# Fitting a minibinder to an NlpC/P60 domain

This site on an NlpC/P60 domain-containing protein from Alphaproteobacteria poses a mixed chemical problem. A helix, a proline-rich loop and neighboring strands present nonpolar side chains alongside polar backbone groups. A binder must cover the former without stranding the latter away from water or a hydrogen-bond partner.

Target sequence: MARPDSGANLAMAAAGFIGCPFRLQGRDPAHGLDCVGLVAVSLAAAGISPKSPSGYGLRNLFVGQWLHFAAASGLAPSPGPIRTGDVVLMALGHGQHHLVIAESGSSVIHAHAGLGKVVRQPLDPQWRVVAKWHAAPQKGD

Starting 70-residue minibinder: GKVTEKDIEKIVKKYLGDSPDYKKYLKIIKNFWEKYKNEGFTRKEGIMVLKTLAFAMKEGYQVEAELLSA

Here is the predicted structure of the unmutated complex.
């Protein structure tokens, strides 16, 4: 039987939230998630203790808040190509950003405001990486 | 402890010390930290943010424009 590593565990947890409703500032899958909420609940489900941001205005224009969330949640910079379990901050253009979880190097899970729910989709080649992280190694990895 | 100018210089030199744009990156990262240092970062969190930025610049990620617009 295969033992998933911490990246595989995070990707698996995120996949479990596919279909959850989208809600701006949502942190509870029963009521809805935004992109930060999806990453937070996925980390918690994978046994990583995220530090949920609070009191922040979550506008798409401020990279510092995304960087703080990742650092506070114990994520470390991920080297090399996008791989399973990476948390990736993507620039979409026009000051817009997405925080996504990589299921593979070509597929991501994220909270999609337009579709109103968490979805799996192909990685968009027009999106640009701003920063990416991987969960720190867990005991038994 | 809190993040010092020496911490920033050490991190940027480690990741970007061989870059022909080293001084530009150092200035951009210092300006970012001056703007955000009072946002409630612990020392450990601040060090990780600075490493993330330096690493992203080394990898050629789309981070320079993001920091300049901040």
């Amino acid at each position: 039987m295969a033992r998933p590593d911490s990246g595989a565990n995070l990707a698996m947890a995120a996949a479990g939230f596919i279909g959850c409703p989208f809600r701006l500032q949502g942190r509870d899958p029963a009521h809805g998630l935004d992109c930060v909420g999806l990453v937070a609940v996925s980390l918690a489900a994978a046994g990583i203790s995220p530090k949920s941001p609070s009191g922040y205005g979550l506008r798409n224009l401020f990279v510092g808040q995304w960087l703080h969330f990742a650092a506070a949640s114990g994520l470390a910079p991920s080297p090399g190509p996008i791989r399973t379990g990476d948390v990736v901050l993507m620039a979409l253009g026009h000051g817009q950003h997405h925080l996504v979880i990589a299921e593979s190097g070509s597929s991501v899970i994220h909270a999609h405001a337009g579709l109103g729910k968490v979805v799996r989709q192909p990685l968009d080649p027009q999106w640009r990486v701003v920063a990416k992280w991987h969960a720190a190694p867990q005991k038994g990895d | 402890g809190k993040v010092t100018e020496k911490d920033i210089e050490k991190i940027v030199k480690k990741y970007l010390g061989d870059s022909p744009d080293y001084k530009k990156y150092l200035k951009i990262i210092k300006n970012f930290w001056e703007k955000y240092k009072n946002e409630g970062f612990t020392r450990k969190e601040g060090i990780m943010v600075l490493k993330t930025l330096a690493f992203a610049m080394k990898e050629g990620y789309q981070v320079e424009a993001e920091l300049l617009s901040a």

All structures and binding effects described here were predicted by computation, not measured in a laboratory.

At the start, the binder's third helix lay across target Leu67, Ala71, Pro77 and Trp133, while its fourth helix and the preceding loop met the target strand from Arg128 to Lys132. Each step made replacements in the template, the best binder so far, and was compared with it.

## Step 1: p.Lys58Arg + p.Glu59Asp

Predicted binding was improved by p.Lys58Arg + p.Glu59Asp, and this variant became the template. Neither original residue had a stable target contact. Arg58 only grazed target Pro79, but the shorter Asp59 hydrogen-bonded to the backbone of target Gly80. Binder Tyr61 also bonded to that backbone, giving up its bond to target Lys132. Better anchoring of this loop may explain the gain, though the replacements were not tested separately.

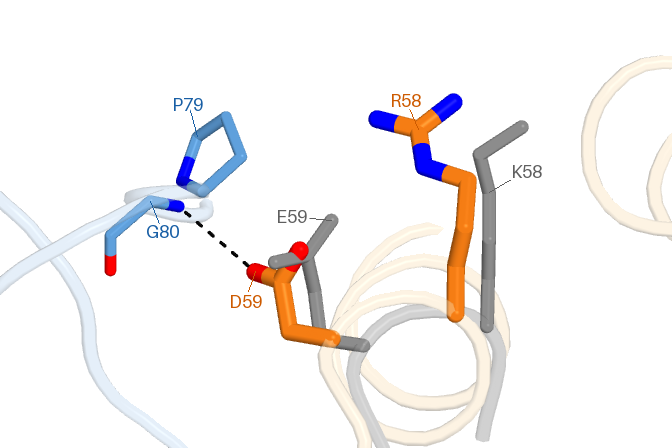
Replacements p.Lys58Arg + p.Glu59Asp near target Pro79 and Gly80, with old side chains gray, new ones orange and target residues blue. In every panel, a dashed line is a polar contact in that particular model; the text goes by what most predictions agree on, which may be fewer bonds.

## Step 2: p.Tyr36Val + p.Thr52Leu

The pair p.Tyr36Val + p.Thr52Leu was expected to reduce affinity greatly. Tyr36 had rested on target Gly64, while Thr52 touched target Pro77 and hydrogen-bonded to target Trp133. The variant could not be placed reliably. Leucine's lack of a hydroxyl and valine's shorter reach were both possible causes.

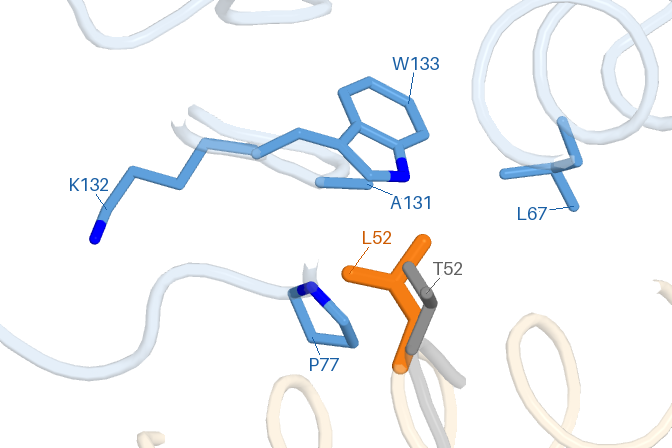
Replacement p.Thr52Leu among target Leu67, Pro77 and Trp133.

## Step 3: p.Asp59Leu + p.Tyr61Glu

With p.Asp59Leu + p.Tyr61Glu, predicted binding was sharply reduced, and no dependable complex emerged. Both original residues had bonded to target Gly80, and Tyr61 also covered target Val129, Val130 and Lys132. A leucine side chain cannot form that bond, and glutamate probably made a poor substitute for a ring beside valines.

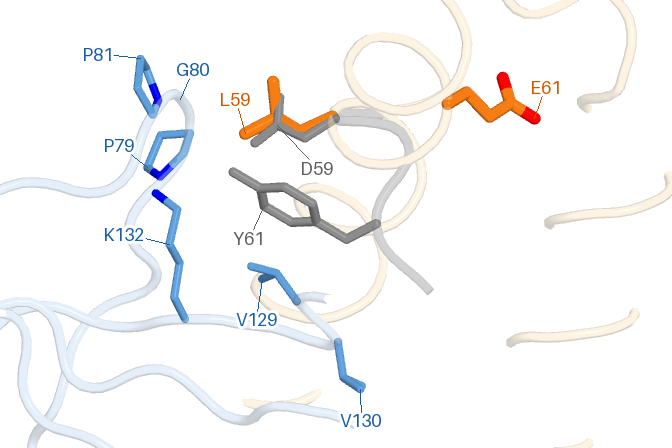
Replacements p.Asp59Leu + p.Tyr61Glu overlaid on the template's pose near target Gly80, Val129 and Lys132.

## Step 4: p.Phe41Asn + p.Val49Tyr

A large reduction in predicted binding followed p.Phe41Asn + p.Val49Tyr. Phe41 had leaned on target His68 and Val49 on target Leu67, but the variant's position was uncertain. Asparagine may have offered too little nonpolar surface, or tyrosine may have crowded the target helix.

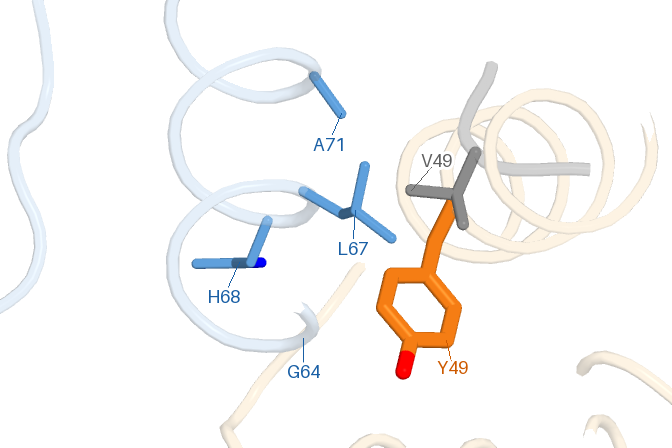
Replacement p.Val49Tyr beside target Leu67, His68 and Ala71.

## Step 5: p.Phe41Leu + p.Val49Ile

The combination p.Phe41Leu + p.Val49Ile was expected to enhance affinity and was carried forward. Leu41 preserved the contact with target His68, while Ile49 kept target Leu67 and reached target Ala71 as well. Together with step 4, this suggested that the target helix suited medium-sized aliphatic partners, with room for one extra carbon at binder position 49.

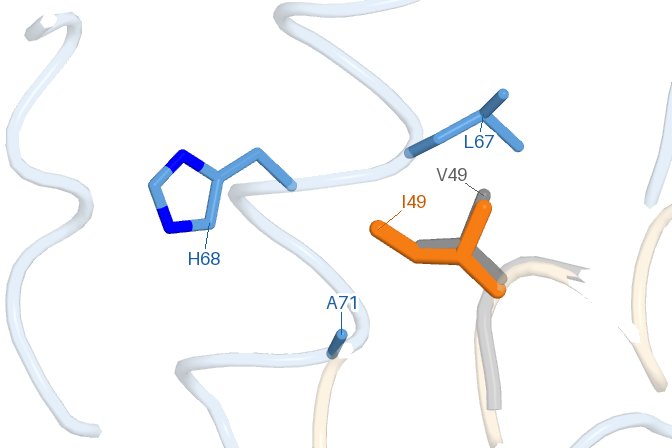
Replacement p.Val49Ile beside target Leu67, His68 and Ala71.

## Step 6: p.Lys2Ser + p.Asn38Asp

Predicted binding was essentially unchanged by p.Lys2Ser + p.Asn38Asp, so the template was retained. Neither loop position engaged the target consistently before or after, which probably explains why the change in charge mattered little.

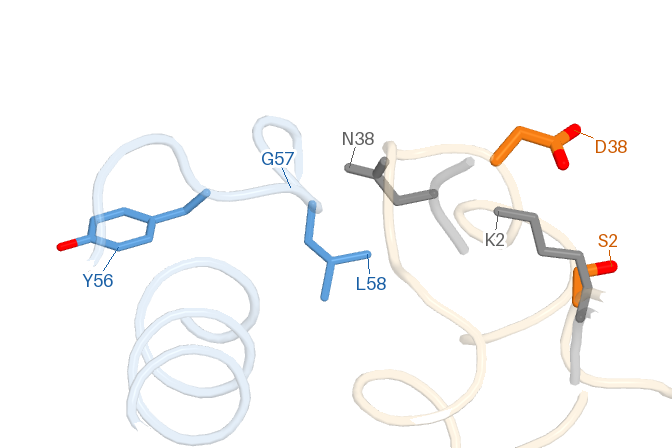
Replacements p.Lys2Ser + p.Asn38Asp with target Tyr56, Gly57 and Leu58.

## Step 7: p.Met48Tyr + p.Gln62Met

Introducing p.Met48Tyr + p.Gln62Met strongly reduced predicted binding. Met48 had touched target Ala76 and Pro77; tyrosine spread further and bonded to the backbone of target Ala70 and Leu75. Met62 kept glutamine's main-chain bond to target Val129. Elsewhere, binder Phe32 lost target Leu67 and binder Ala56 lost target Ala131. The local contacts did not explain the decline, although fitting the ring may have disturbed the wider interface.

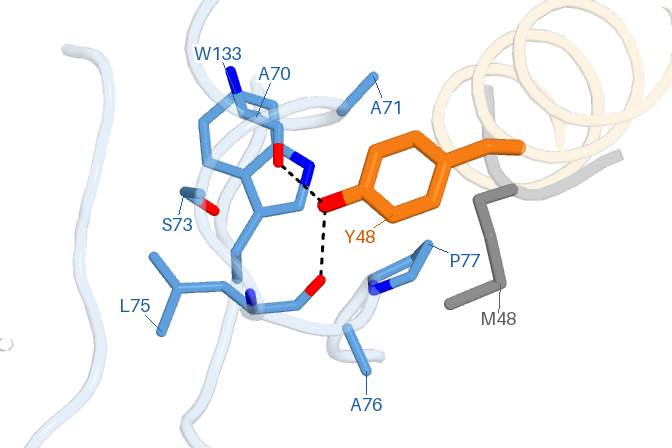
Replacement p.Met48Tyr among target Ala70, Leu75, Pro77 and Trp133.

## Step 8: p.Gly40Pro + p.Asp59Tyr

Expected affinity was much reduced with p.Gly40Pro + p.Asp59Tyr, and the bound arrangement was unresolved. Gly40 had made no lasting target contact, but proline could have strained its loop. Bulky tyrosine, meanwhile, may have been unable to reproduce the bond from Asp59 to target Gly80.

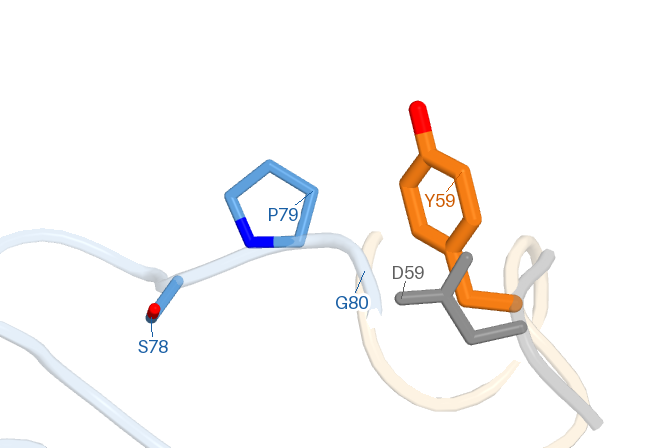
Replacement p.Asp59Tyr near target Ser78, Pro79 and Gly80.

## Step 9: p.Gln62Met + p.Val63Thr

The replacements p.Gln62Met + p.Val63Thr greatly reduced predicted binding. Met62 touched target Val130 but lacked glutamine's main-chain bond to target Val129. Binder Thr63 gave up valine's contact with target Val130 and only brushed target Arg128. Threonine resembles valine in shape, so its polarity may have been the difficulty, although methionine could share the blame.

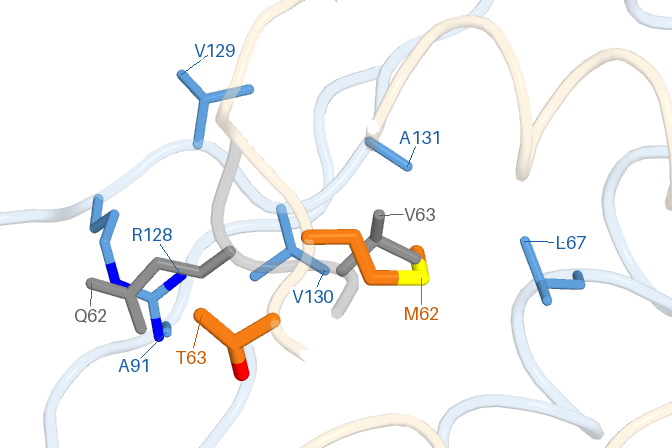
Replacements p.Gln62Met + p.Val63Thr along target Arg128, Val129 and Val130.

## Step 10: p.Lys51Ser + p.Phe55Tyr

For p.Lys51Ser + p.Phe55Tyr, predicted binding was severely reduced, with no trustworthy placement. Binder Lys51 had only skimmed target Pro77, whereas Phe55 lay on target Pro77 and Pro79. An added hydroxyl may have fitted poorly there, or serine may have weakened the binder's helix.

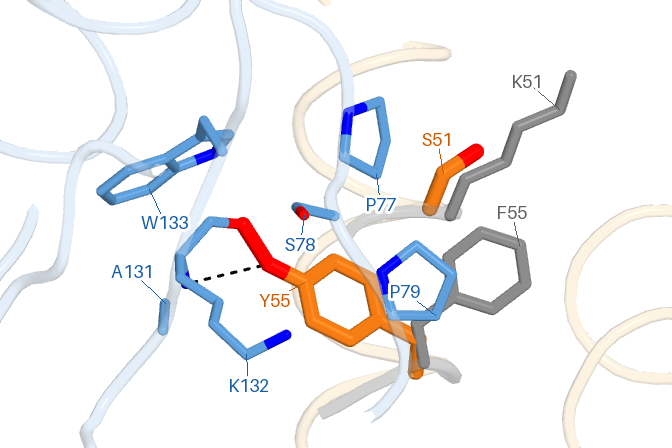
Replacements p.Lys51Ser + p.Phe55Tyr near target Pro77, Pro79 and Trp133.

## Step 11: p.Lys51Arg + p.Glu66Ile

Together, p.Lys51Arg + p.Glu66Ile were expected to reduce affinity. Arginine, like lysine, scarcely reached target Pro77. Ile66 retained glutamate's packing against target Val63, His97 and Val130 but lost the hydrogen bond to the histidine, suggesting that nonpolar contact could not make up for that bond.

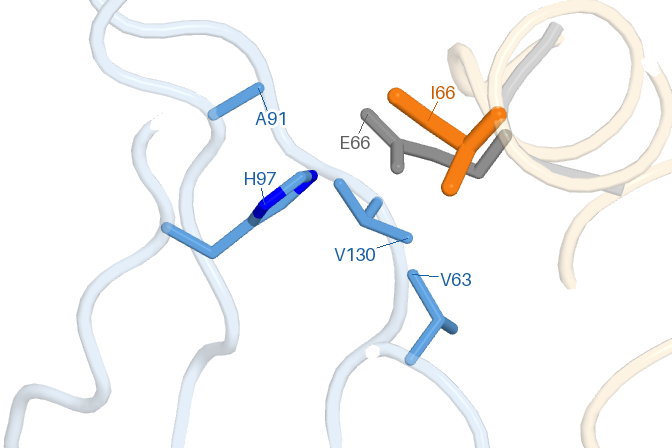
Replacement p.Glu66Ile among target Val63, His97 and Val130.

## Step 12: p.Thr52Ser + p.Val63Thr

Predicted binding was greatly reduced by p.Thr52Ser + p.Val63Thr, and the binder shifted on the target. Ser52 traded threonine's bond to target Trp133 for one to the backbone of target Lys132. Binder Thr63 again lost target Val130. Each replacement removed a methyl group that may have helped seat the binder.

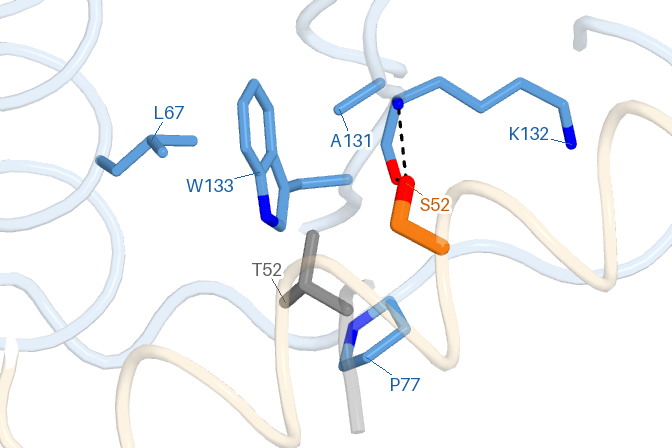
Replacement p.Thr52Ser beside target Pro77, Lys132 and Trp133.

## Step 13: p.Thr52Ile + p.Tyr61Ile

The variant carrying p.Thr52Ile + p.Tyr61Ile showed much reduced predicted binding and no credible bound structure. Thr52 had bonded to target Trp133 and Tyr61 to target Gly80. Isoleucine keeps threonine's branching but has no hydroxyl, so lost polar contacts were a plausible cause at either position.

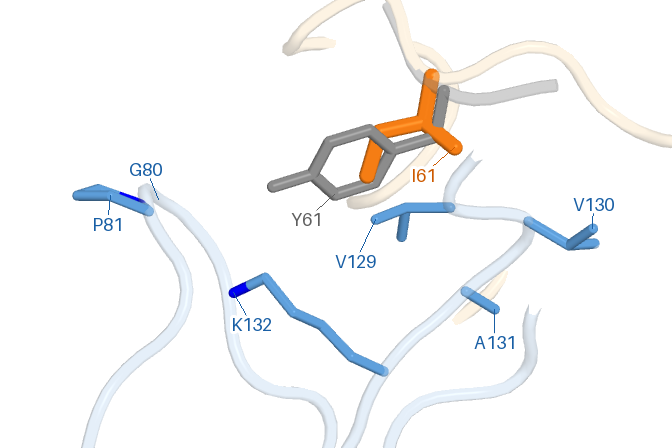
Replacement p.Tyr61Ile overlaid on the template's pose near target Gly80, Val129 and Lys132.

## Step 14: p.Glu39Ile + p.Val63Phe

A steep reduction in affinity was expected from p.Glu39Ile + p.Val63Phe. Glu39 had no persistent target partner, while binder Val63 sat against target Val130. Phenylalanine may have been too large for that space, but the complex was too uncertain to show this or to exclude an effect of Ile39.

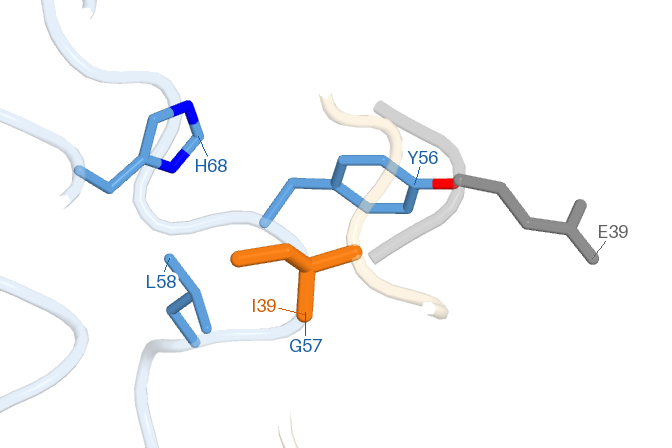
Replacement p.Glu39Ile overlaid on the template's pose with target Tyr56, Leu58 and His68.

## Step 15: p.Phe55Ile + p.Ala70Glu

With p.Phe55Ile + p.Ala70Glu, predicted binding was greatly improved, giving a new template. Ile55 covered target Pro77 and Pro79 as phenylalanine had, so those contacts needed no aromatic ring. Binder Ala70 had lacked a stable partner, but Glu70 lay against target Phe62 and Val63 and bonded to the latter's backbone. Binder Leu67 also gained contact with target Val63, and binder Thr52 with target Leu67. The longer terminal residue may have secured the binder's end while isoleucine let the third helix settle, but their shares were not separated.

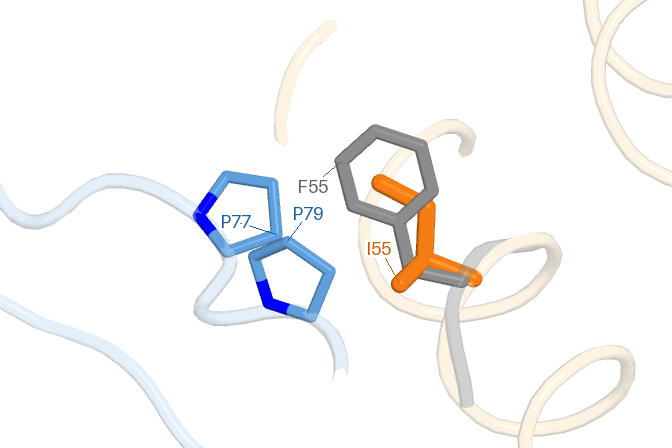
Replacement p.Phe55Ile beside target Pro77 and Pro79.

## Step 16: p.Phe32Met + p.Val63Ile

The pairing p.Phe32Met + p.Val63Ile was expected to reduce affinity sharply. Phe32 had covered target Gly64 and Leu67, whereas Met32 held no steady contact. Ile63 still met target Val130, although binder Ala56 lost target Ala131. Flexible methionine probably replaced the flat ring poorly, and isoleucine's extra bulk may have contributed.

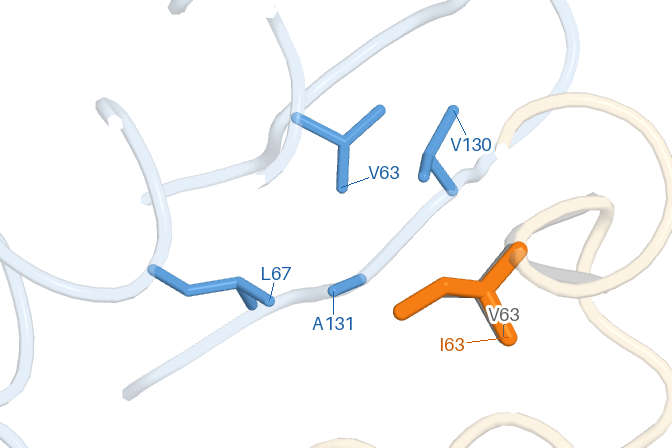
Replacement p.Val63Ile among target Val63, Leu67 and Val130.

## Step 17: p.Thr52Trp + p.Tyr61Phe

After p.Thr52Trp + p.Tyr61Phe, predicted binding was heavily reduced, and no reliable orientation was found. Both hydroxyls were removed from residues that had bonded to target Trp133 and Gly80. Because tryptophan also added considerable bulk, this step could not establish the value of the Tyr61 hydroxyl alone.

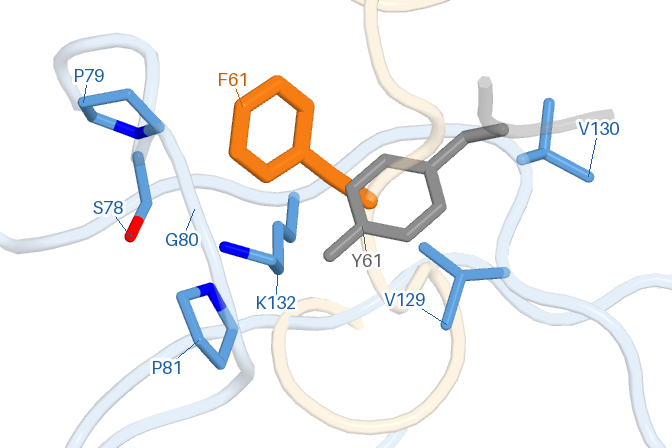
Replacement p.Tyr61Phe overlaid on the template's pose near target Gly80, Val129 and Lys132.

## Step 18: p.Phe32Ile + p.Glu70Asn

Modelled affinity was greatly reduced by p.Phe32Ile + p.Glu70Asn. Ile32 lost the ring's contacts with target Gly64 and Leu67. Asn70 lost glutamate's hold on target Phe62 and Val63 and merely grazed target His97. Both new side chains may have been too short to reach the old partners.

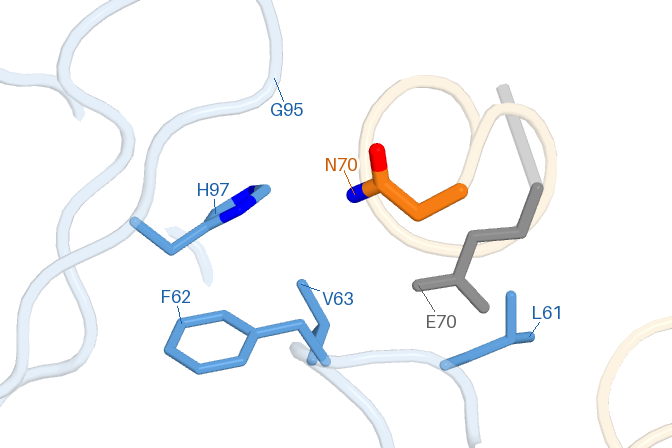
Replacement p.Glu70Asn near target Phe62, Val63 and His97.

## The resulting design and what the target wants

The best design was the template from step 15, combining p.Phe41Leu + p.Val49Ile + p.Phe55Ile + p.Lys58Arg + p.Glu59Asp + p.Ala70Glu. Its predicted binding was greatly improved over the start, and its interface was modelled with confidence.

Final sequence: GKVTEKDIEKIVKKYLGDSPDYKKYLKIIKNFWEKYKNEGLTRKEGIMILKTLAIAMRDGYQVEAELLSE

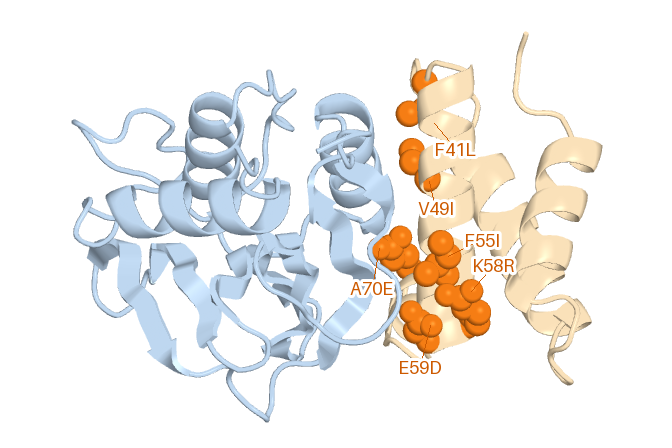
The whole final complex, with the target pale blue, the binder pale orange and side chains that differ from the start as orange spheres.

The predictions favored closely sized nonpolar side chains on the binder: aromatic Phe32 and aliphatic Leu41 and Ile49 against the target helix, Met48 and Ile55 at the target prolines, and compact Val63 against target Val130.

They also favored specific hydrogen-bond partners on the binder: small, hydroxyl-bearing Thr52 for target Trp133, Asp59 and Tyr61 for the backbone of target Gly80, Glu66 for target His97, and long, polar Glu70 for the backbone of target Val63. Binder Gln62 added main-chain pairing with target Val129.

Since replacements came in pairs, these preferences remain inferences. The predictions argued against larger rings at binder positions 48, 49, 55 and 63, threonine at 63, losing the ring at 32 or 61, and exchanging hydrogen-bonding side chains for purely nonpolar ones. Above all, they favored keeping Thr52, since every variant that replaced it, even with serine, had far weaker predicted binding.